# Notebook: a nanobody against TsaB

The surface covered by the binder is mostly helical. Small and oily side chains form its floor, arginines and an aspartate line one side, and a loop rich in polar residues closes the far edge. It belongs to the target, the tRNA threonylcarbamoyladenosine biosynthesis protein TsaB from Wenzhouxiangellaceae. The binder is a nanobody, a single antibody domain that reaches its target mainly through three loops, CDR1 to CDR3.

Every structure and every outcome below was computed; nothing was measured, so whether any of these designs binds is unknown.

Target sequence: MIRLALETATEACSVALQINDELLVRRKIAARGHALLLLPWISELLAEASLDYGRLDALVVGRGPGGFTSLRIGLGVAQGIALARDLPVHPVSSLDALAESQAEDIDSPHLLALLDARMAEVYGACYRATPSGWSRQGEEFLAMPDAITLPQPGPWRAVGPGALRYRDSLSSMFRIEDFVEGWPDATALLRLADRNPAVSAQQLEPTYLRDQVADTGR

Starting binder sequence: QVQLVESGGGSVQAGGSLRLSCAASGSISSLNFVAWFRQAPGKGREGVAVIIGETIYRDAVKGRFTISQDNAKNTLYLQMNSLKPEDTAMYYCAALNFEDLAKYNIYEGGGWYWGQGTQVTVSS

Structure prediction before any mutation:
Amino acid sequence: MIRLALETATEACSVALQINDELLVRRKIAARGHALLLLPWISELLAEASLDYGRLDALVVGRGPGGFTSLRIGLGVAQGIALARDLPVHPVSSLDALAESQAEDIDSPHLLALLDARMAEVYGACYRATPSGWSRQGEEFLAMPDAITLPQPGPWRAVGPGALRYRDSLSSMFRIEDFVEGWPDATALLRLADRNPAVSAQQLEPTYLRDQVADTGR
Amino acid sequence: QVQLVESGGGSVQAGGSLRLSCAASGSISSLNFVAWFRQAPGKGREGVAVIIGETIYRDAVKGRFTISQDNAKNTLYLQMNSLKPEDTAMYYCAALNFEDLAKYNIYEGGGWYWGQGTQVTVSS
């Protein structure tokens, strides 16, 4: 099984190539110009593995929510490759990938994953601990920190740039015992791929929570 | 924005050759992917050959088709040799521009540019 994963929903840009049980990775946090990184990185990883695009079995892509421009670049690259090679694509929530960054160290019954959505808002999702990792509870949301509703009183761990940015507000409202840094990552996408049914390249769409309700074809 | 215009399609006997051209109205060197796609009647659109730092071919055309790019002429080519009846399709030039992905709403088809297509018909 040879799979290529792209995660570009945040300033943490990454590409991972899975070759059975082996992983090759390129990652940069605080990336500018995701477009300048993705294609060279994919080419480098394939060359390092002595593979070409013809050997890929599937793509895995972070479908957001996240940064408007960077997300579109990652999805556009994935769509282009998938169209060229007739590859199935596993779209994975970028919030689920953020939660997966905490999967090796589950020491809380609940996890709150938050990305910075700008304009004093966060993209978020709630997770409960299970034997197999983090399981999402309810829907992904876009909210101001003071409008967040948690499904249990706690205790919670909070992860991600949205959690760190709004730490003071969140800790005044909720029982959160720990605030940790984390990012969505292409290696997390690969671990989550089999739990996310593949779609065709033509069906690949980003998650735009900010505009989802107001989209009437404008 | 980039306009793409294909030419060079036509009818040919099996075993024959055609060369498709795709003229770009903007600088083709600024495009991140350039590609040829095709769509046979009643089938979905499929990739034929793509340049994305390196060249990718659909297995069915590998060894028979060659994609190339002339940045000075802003033109993408598809040389098609040893043509088979199953190569009969409308052929489209396509390109992906990351700068336009950054500017335009995805709902307006941002980033991907498509030509109008040129018909290739291969008779037995």
């Amino acid at each position: 099984m040879i799979r290529l994963a792209l995660e570009t929903a945040t300033e943490a840009c990454s590409v991972a190539l899975q070759i059975n049980d082996e992983l090759l990775v390129r990652r940069k946090i605080a990336a500018r110009g995701h477009a300048l990184l993705l294609l060279p990185w994919i080419s480098e990883l394939l060359a390092e593995a002595s593979l070409d695009y013809g050997r890929l079995d599937a793509l895995v892509v972070g479908r957001g929510p996240g940064g408007f421009t960077s997300l579109r670049i990652g999805l556009g690259v994935a769509q282009g490759i998938a169209l060229a090679r007739d590859l199935p694509v596993h779209p994975v929530s970028s919030l689920d990938a953020l939660a997966e960054s905490q999967a090796e160290d589950i020491d809380s019954p609940h996890l709150l994953a938050l990305l910075d959505a700008r304009m004093a808002e966060v993209y978020g999702a709630c997770y409960r601990a299970t034997p197999s990792g983090w399981s999402r509870q309810g829907e992904e949301f876009l909210a101001m920190p003071d409008a967040i509703t948690l499904p249990q009183p706690g205790p919670w761990r909070a992860v991600g740039p949205g959690a760190l940015r709004y730490r003071d507000s969140l800790s005044s409202m909720f029982r959160i015992e720990d605030f940790v840094e984390g990012w969505p990552d292409a290696t997390a996408l690969l671990r989550l791929a089999d739990r996310n049914p593949a779609v065709s390249a033509q069906q690949l769409e980003p998650t735009y929570l900010r505009d989802q309700v107001a989209d009437t074809g404008r | 924005q980039v306009q793409l215009v294909e030419s060079g399609g036509g009818s040919v006997q099996a075993g024959g050759s055609l060369r498709l051209s795709c003229a770009a109205s903007g600088s083709i060197s600024s495009l991140n992917f350039v590609a040829w796609f095709r769509q046979a009647p009643g089938k979905g659109r499929e990739g034929v050959a793509v340049i994305i730092g390196e060249t990718i071919y659909r297995d069915a055309v590998k060894g028979r088709f060659t994609i190339s790019q002339d940045n000075a002429k802003n033109t993408l080519y598809l040389q098609m040799n040893s043509l088979k009846p199953e190569d009969t399709a409308m052929y489209y030039c396509a390109a992906l521009n990351f700068e336009d992905l950054a500017k335009y709403n995805i709902y307006e088809g941002g980033g991907w540019y498509w030509g109008q297509g040129t018909q290739v018909t291969v008779s037995s």

Numbering runs sequentially along each chain. In the starting model, binder Phe33 (CDR1) and Phe98 (CDR3) lay over target Leu39 and Val77. In CDR2, binder Arg58 and Asp59 formed salt bridges with target Asp86 and Arg85. Binder Trp112, late in CDR3, sat on target Gly80.

Each step applied its edits to the best design so far, called the parent.

## Step 1: I52L and E108V

Binder Ile52, in CDR2, rested against target Tyr53 and Ile81. Glu108, in CDR3, had no lasting contact. The edits were I52L and E108V. Predicted binding was stronger, and the pair became the new parent. Leu52 kept Ile81 but met Leu39 in place of Tyr53, while Val108 only grazed Gln79. Leucine probably suited this spot because it is as oily as its surroundings, though the two edits were not separated.

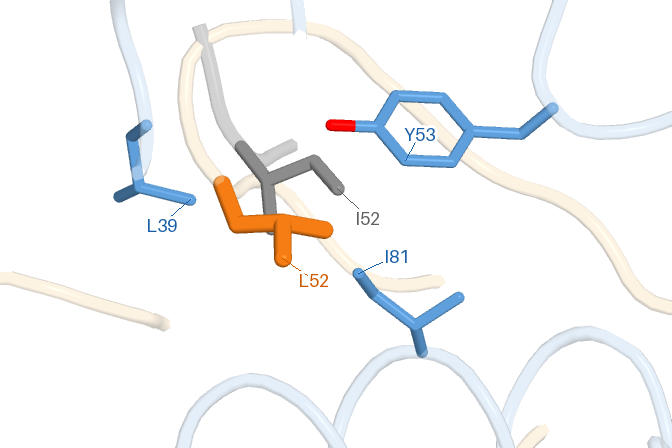
Close-up of I52L, with the old side chain in gray, the new one in orange and target residues Leu39, Tyr53 and Ile81 in blue. These views use one predicted model apiece and draw its polar contacts as dashes; some don't hold up in repeat predictions, and the text doesn't count them.

## Step 2: E54A and Y107L

Binder Glu54 (CDR2) leaned on target Tyr53, and Tyr107 (CDR3) lightly touched Gln79, Leu204 and Glu205. The edits were E54A and Y107L. Predicted binding was essentially unchanged, so the parent stayed. Ala54 kept only a faint contact with Tyr53, while Leu107 settled against Leu75 and Pro206. Elsewhere, Leu101 gained a backbone hydrogen bond to Arg72, but Phe33 lost Leu39 and Gly47 lost its backbone pairing with Leu83. These gains and losses may have offset each other.

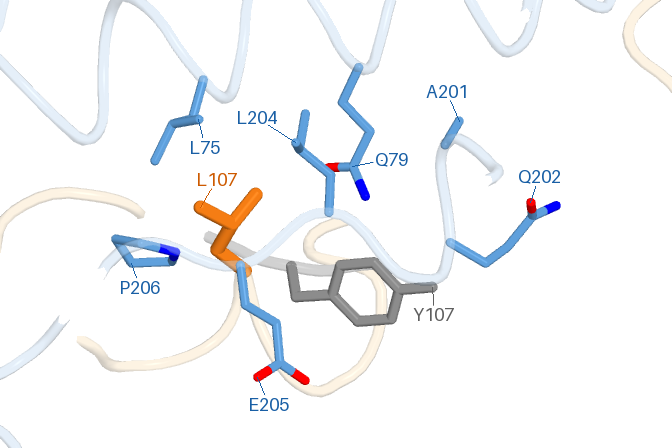
Close-up of Y107L near target residues Leu75, Gln79, Leu204, Glu205 and Pro206.

## Step 3: Y57R and R58I

Two neighbors in CDR2 changed. Binder Tyr57 held target Arg85 through a backbone hydrogen bond, and Arg58 lightly touched Leu83, Ala84, Arg85 and Asp86. The edits were Y57R and R58I. The variant was predicted to bind much worse, and the parent stayed. The model gave no trustworthy placement, so new contacts could not be read. A likely problem is charge: one edit put a positive side chain near Arg85, and the other removed one from beside Asp86.

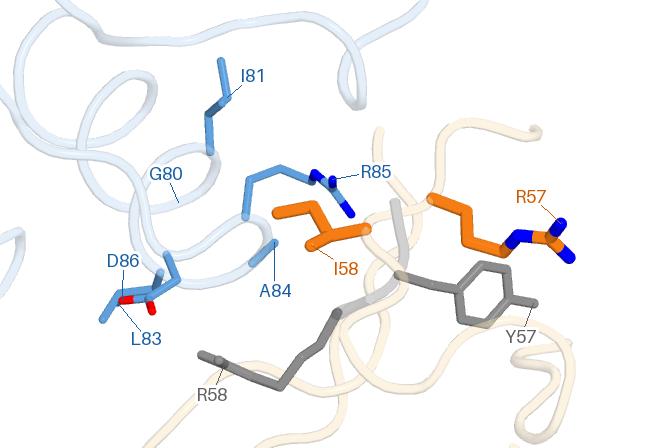
Close-up of Y57R and R58I, laid onto the earlier design's pose, with target residues Leu83, Ala84, Arg85 and Asp86.

## Step 4: V50A and Y107F

Binder Val50, in CDR2, sat against target Ala84; Tyr107 again had only light contacts with Gln79, Leu204 and Glu205. The edits were V50A and Y107F. Predicted binding was weaker, and the parent was kept. Ala50 merely skimmed Ala84, and Phe107 moved to a slight contact with Arg72. Phe98 gained Leu39, but Phe33 lost both Leu39 and Val77. The smaller side chain at 50 may have left the oily floor less well covered, though Y107F could also have contributed.

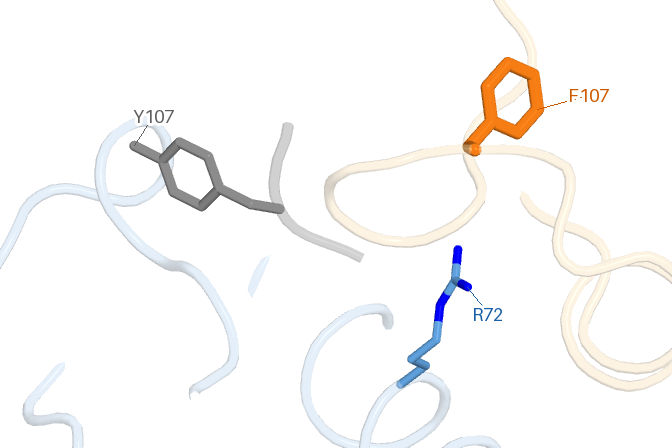
Close-up of Y107F, with the old binder laid onto the new pose, near target Arg72.

## Step 5: E54A and L101D

E54A returned, this time with L101D. Binder Glu54 still leaned on target Tyr53, and Leu101, in CDR3, covered Arg72 and Ile73. This design was predicted to bind better and became the parent. The binder shifted on the surface. Ala54 grazed Tyr53, Asp101 had no lasting contact, and Val50 and Ala102 lost their contacts with Ala84 and Thr69. The contacts do not explain the gain. Since E54A had accompanied no net change in step 2, L101D is the likelier source, but it was never tried alone.

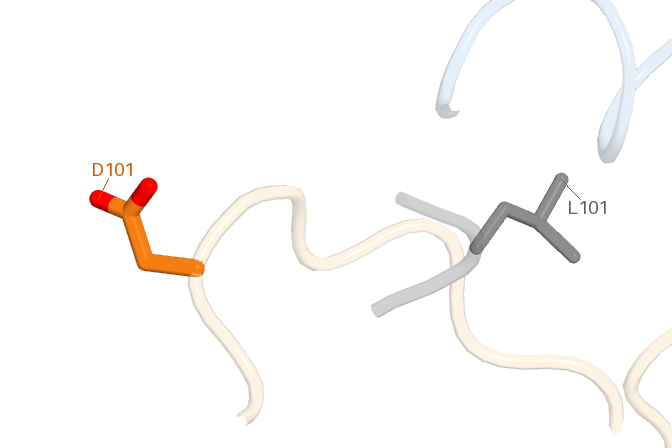
Close-up of L101D, with the old binder laid onto the new pose and no target residue near enough to be drawn.

## Step 6: V50S and L52F

Both edits fell in CDR2. Binder Val50 lightly touched target Gly80 and Ala84, while Leu52 lay on Leu39 and Gly80. The edits were V50S and L52F. Predicted binding was far weaker, and the parent stayed. Phe52 kept both neighbors and added a backbone hydrogen bond to Tyr53, but Ser50 only skimmed Ala84. The pose moved; Tyr107 gained Arg72, and framework Arg45 lost its backbone hydrogen bond to Gln202. A polar side chain at 50 and a bulkier one at 52 may both fit this oily patch poorly.

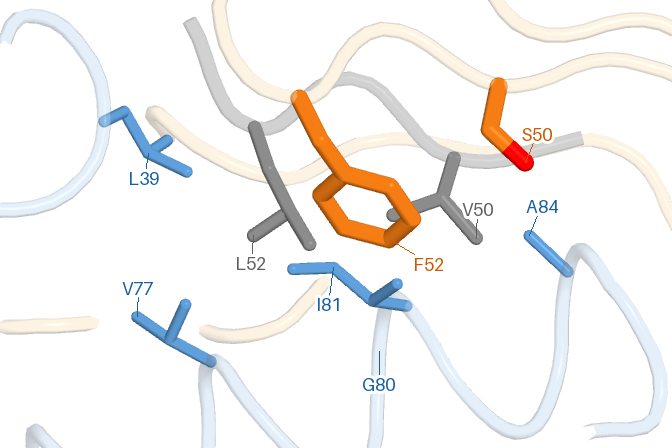
Close-up of V50S and L52F near target residues Leu39, Val77, Gly80, Ile81 and Ala84.

## Step 7: F98Y and K103D

In CDR3, binder Phe98 was lodged against target Ala35 and Ile73, and Lys103 made no lasting contact. The edits were F98Y and K103D. The result was weaker predicted binding, with no change of parent. Tyr98 held Ile73 but lost Ala35, and Asp103 came only faintly near Arg32 and Arg118 as the pose shifted. The added hydroxyl may sit badly in an oily pocket, though K103D shares the doubt.

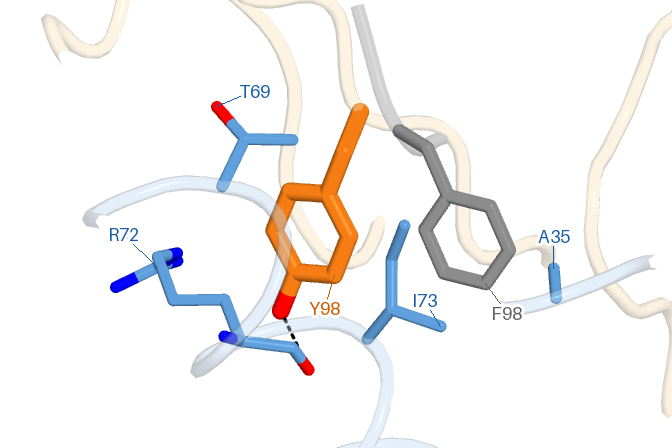
Close-up of F98Y near target residues Ala35, Thr69, Arg72 and Ile73.

## Step 8: I56V and I106M

Binder Ile56, in CDR2, rested on target Tyr53, Ala84 and Arg85. Ile106, in CDR3, had no lasting contact. The edits were I56V and I106M. This variant was predicted to bind worse, and the parent held. Val56 kept Tyr53 and Arg85 but lost Ala84; Met106 still made no contact, and the pose shifted. Valine's shorter side chain is a plausible reason.

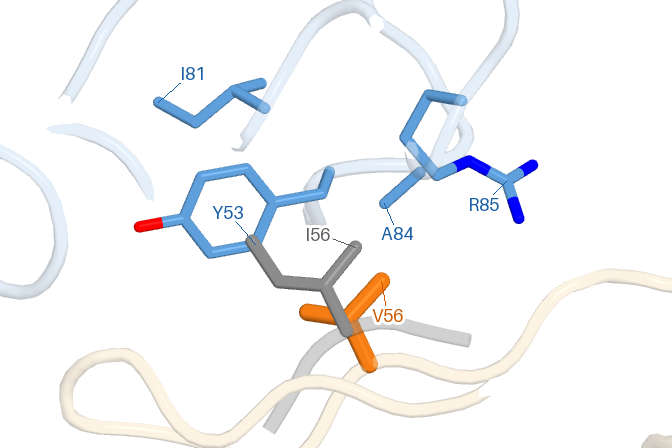
Close-up of I56V near target residues Tyr53, Ile81, Ala84 and Arg85.

## Step 9: I106F and G111F

Neither binder Ile106 nor Gly111, both in CDR3, had a lasting target contact. The edits were I106F and G111F. Predicted binding improved, and the design became the parent. Phe111 spread across Arg72, Leu75, Gly76, Gln79, Leu204, Glu205 and Pro206; Phe106 still touched nothing steadily, and Phe33 gained Ala35. A large aromatic ring where glycine had no side chain probably covered surface left open before. The contacts point to G111F, but the edits were not tested apart.

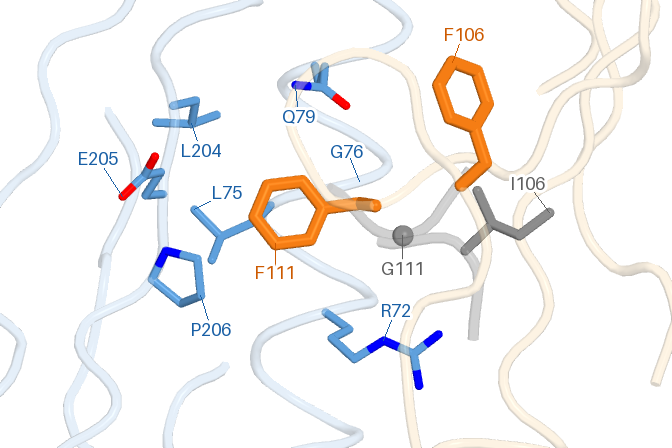
Close-up of I106F and G111F near target residues Arg72, Leu75, Gly76, Gln79, Leu204, Glu205 and Pro206.

## Step 10: V108E and G109K

Binder Val108 had no lasting contact, while its CDR3 neighbor Gly109 made a backbone hydrogen bond to target Gln79. The edits were V108E and G109K. Predicted binding was level with the parent, which was retained. Neither new side chain found a steady partner, and the bond to Gln79 was lost. In exchange, Ile56 met Ile81, Asp100 hydrogen-bonded to Thr69, and Phe106 replaced Asp101 against Phe68. Those changes may have made up for the loss.

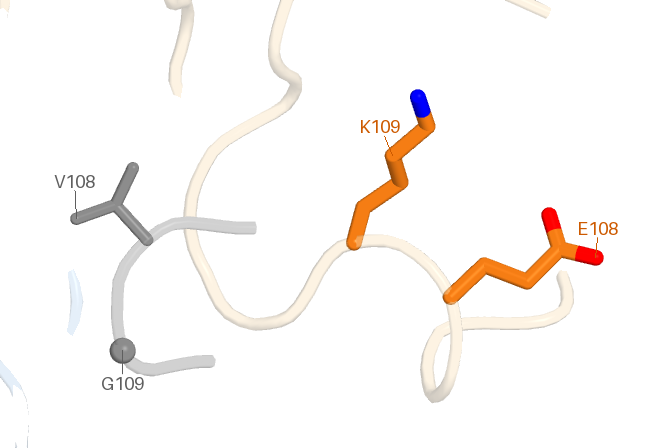
Close-up of V108E and G109K, with the old binder laid onto the new pose and no target residue near enough to be drawn.

## Step 11: F98M and A102V

Binder Phe98 lay against target Ala35 and Ile73; Ala102, also in CDR3, had no lasting contact. The edits were F98M and A102V. The design was predicted to bind better and became the parent. Met98 made only light contacts with Ala35, Arg72 and Ile73, and Val102 brushed Arg118. As the pose shifted, Asn97 came to rest on Arg72, while Glu99 and Asp101 made backbone hydrogen bonds to Arg72 and Thr69. Those new contacts may explain the gain better than the edited side chains do.

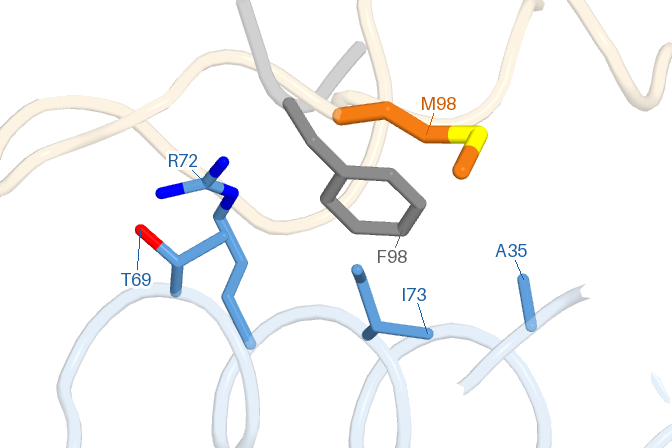
Close-up of F98M near target residues Ala35, Thr69, Arg72 and Ile73.

## Step 12: F33Y and R58I

Binder Phe33, in CDR1, covered target Ala35 and Leu39. In CDR2, the Arg58 side chain hydrogen-bonded to the backbone of Leu83 and formed a salt bridge with Asp86. The edits were F33Y and R58I. Predicted binding fell sharply, and the parent stayed. Tyr33 kept both neighbors and added a hydrogen bond to the backbone of Ala35, whereas Ile58 only lay on Ala84. The lost salt bridge is the likelier cause.

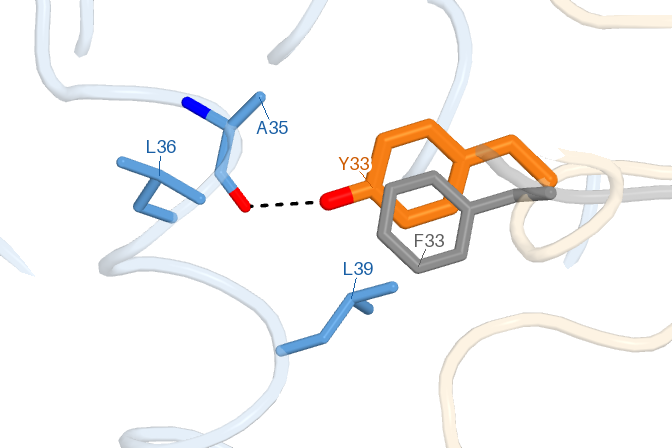
Close-up of F33Y near target residues Ala35, Leu36 and Leu39.

## Step 13: K103H and W112S

Binder Lys103 slightly touched target Thr216. The Trp112 side chain hydrogen-bonded to the backbone of Gly76 and covered Gly80. The edits, both in CDR3, were K103H and W112S. The variant was predicted to bind far worse, leaving the parent in place. No reliable placement emerged, so its contacts are unknown. Serine is much smaller than tryptophan and cannot cover the same surface, which probably mattered.

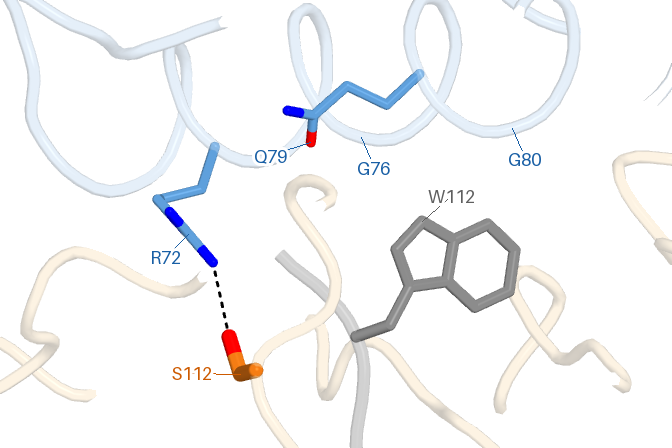
Close-up of W112S near target residues Arg72, Gly76, Gln79 and Gly80.

## Step 14: R58D and Y107K

Binder Arg58 still held target Leu83 and Asp86, and Tyr107 lay on Tyr208. The edits were R58D and Y107K. Predicted binding was much weaker, and the parent was unchanged. Asp58 only skimmed Ala84 and Arg85, and Lys107 found no steady partner. Reversing the charge beside Asp86 probably replaced attraction with repulsion, though losing Tyr107 may have added to the damage.

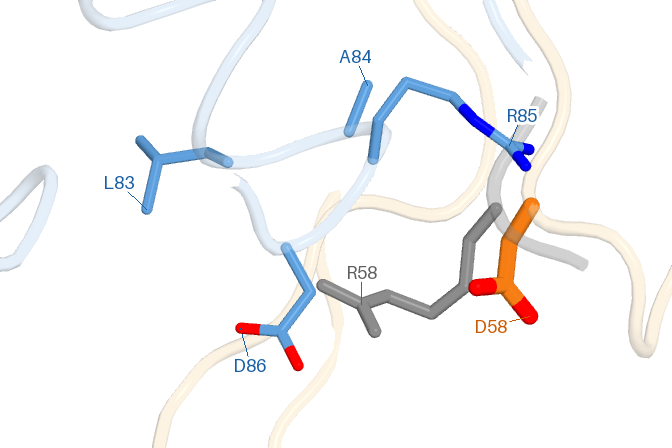
Close-up of R58D near target residues Leu83, Ala84, Arg85 and Asp86.

## Step 15: F33Y and A54L

Binder Phe33 covered target Ala35 and Leu39, while Ala54 lightly touched Ser43 and Tyr53. The edits were F33Y and A54L. Predicted binding stayed about the same, and so did the parent. Tyr33 kept only Leu39, while Leu54 lay firmly on Ser43 and Tyr53. Asn97 gained a hydrogen bond to Arg72, and Asp101 lost Phe68. The mixed changes fit a neutral outcome.

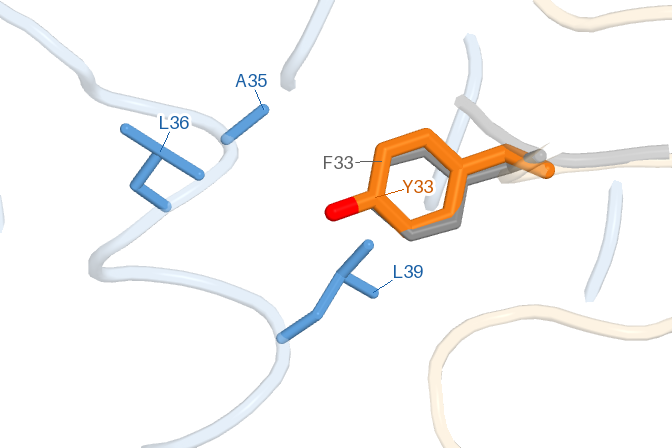
Close-up of F33Y near target residues Ala35, Leu36 and Leu39.

## The best design

The best design overall was the parent set in step 11. It carries I52L, E54A, F98M, L101D, A102V, I106F, E108V and G111F, and its predicted binding is far stronger than the starting design's.

Final binder sequence: QVQLVESGGGSVQAGGSLRLSCAASGSISSLNFVAWFRQAPGKGREGVAVILGATIYRDAVKGRFTISQDNAKNTLYLQMNSLKPEDTAMYYCAALNMEDDVKYNFYVGGFWYWGQGTQVTVSS

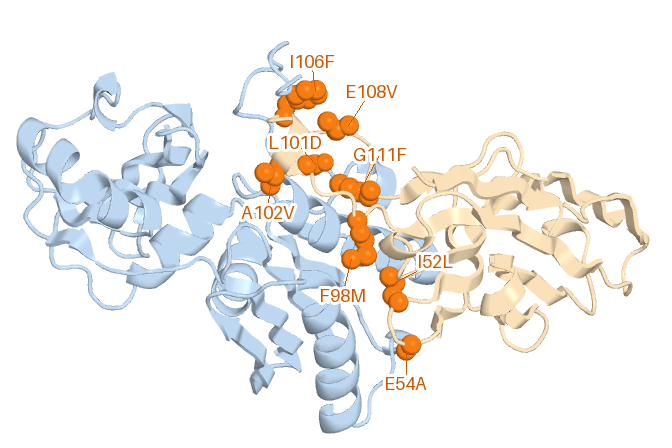
The whole final complex, with the target in pale blue, the binder in pale orange and the side chains that differ from the start as orange spheres.

## What this target wants from a binder

The predictions favor a positive charge at binder position 58, facing target Asp86. All three variants that removed Arg58 were predicted to be much weaker, although each carried a second edit. Asp59, never edited, pairs with target Arg85 in the final model.

Over the oily floor, they favor side chains that are apolar and fitted in size. Leucine at 52 did well, while phenylalanine there came with a large loss. Valine at 50 and isoleucine at 56 look worth keeping, since smaller replacements accompanied weaker predictions. Position 33 seems to accept phenylalanine or tyrosine. At 98, methionine came with a gain and tyrosine with a loss.

Late in CDR3, broad aromatics appear to matter: Phe111 covers the ground from Arg72 to Pro206, and Trp112 covers Gly80. Aspartate at 101 also looks favorable, and in the final model it forms a salt bridge with target Arg72. Position 54 appears tolerant, and 107 remains uncertain.

What to avoid, as far as paired edits can show, is losing or reversing the charge at 58, placing a polar side chain at 50, or trading Trp112 for something small.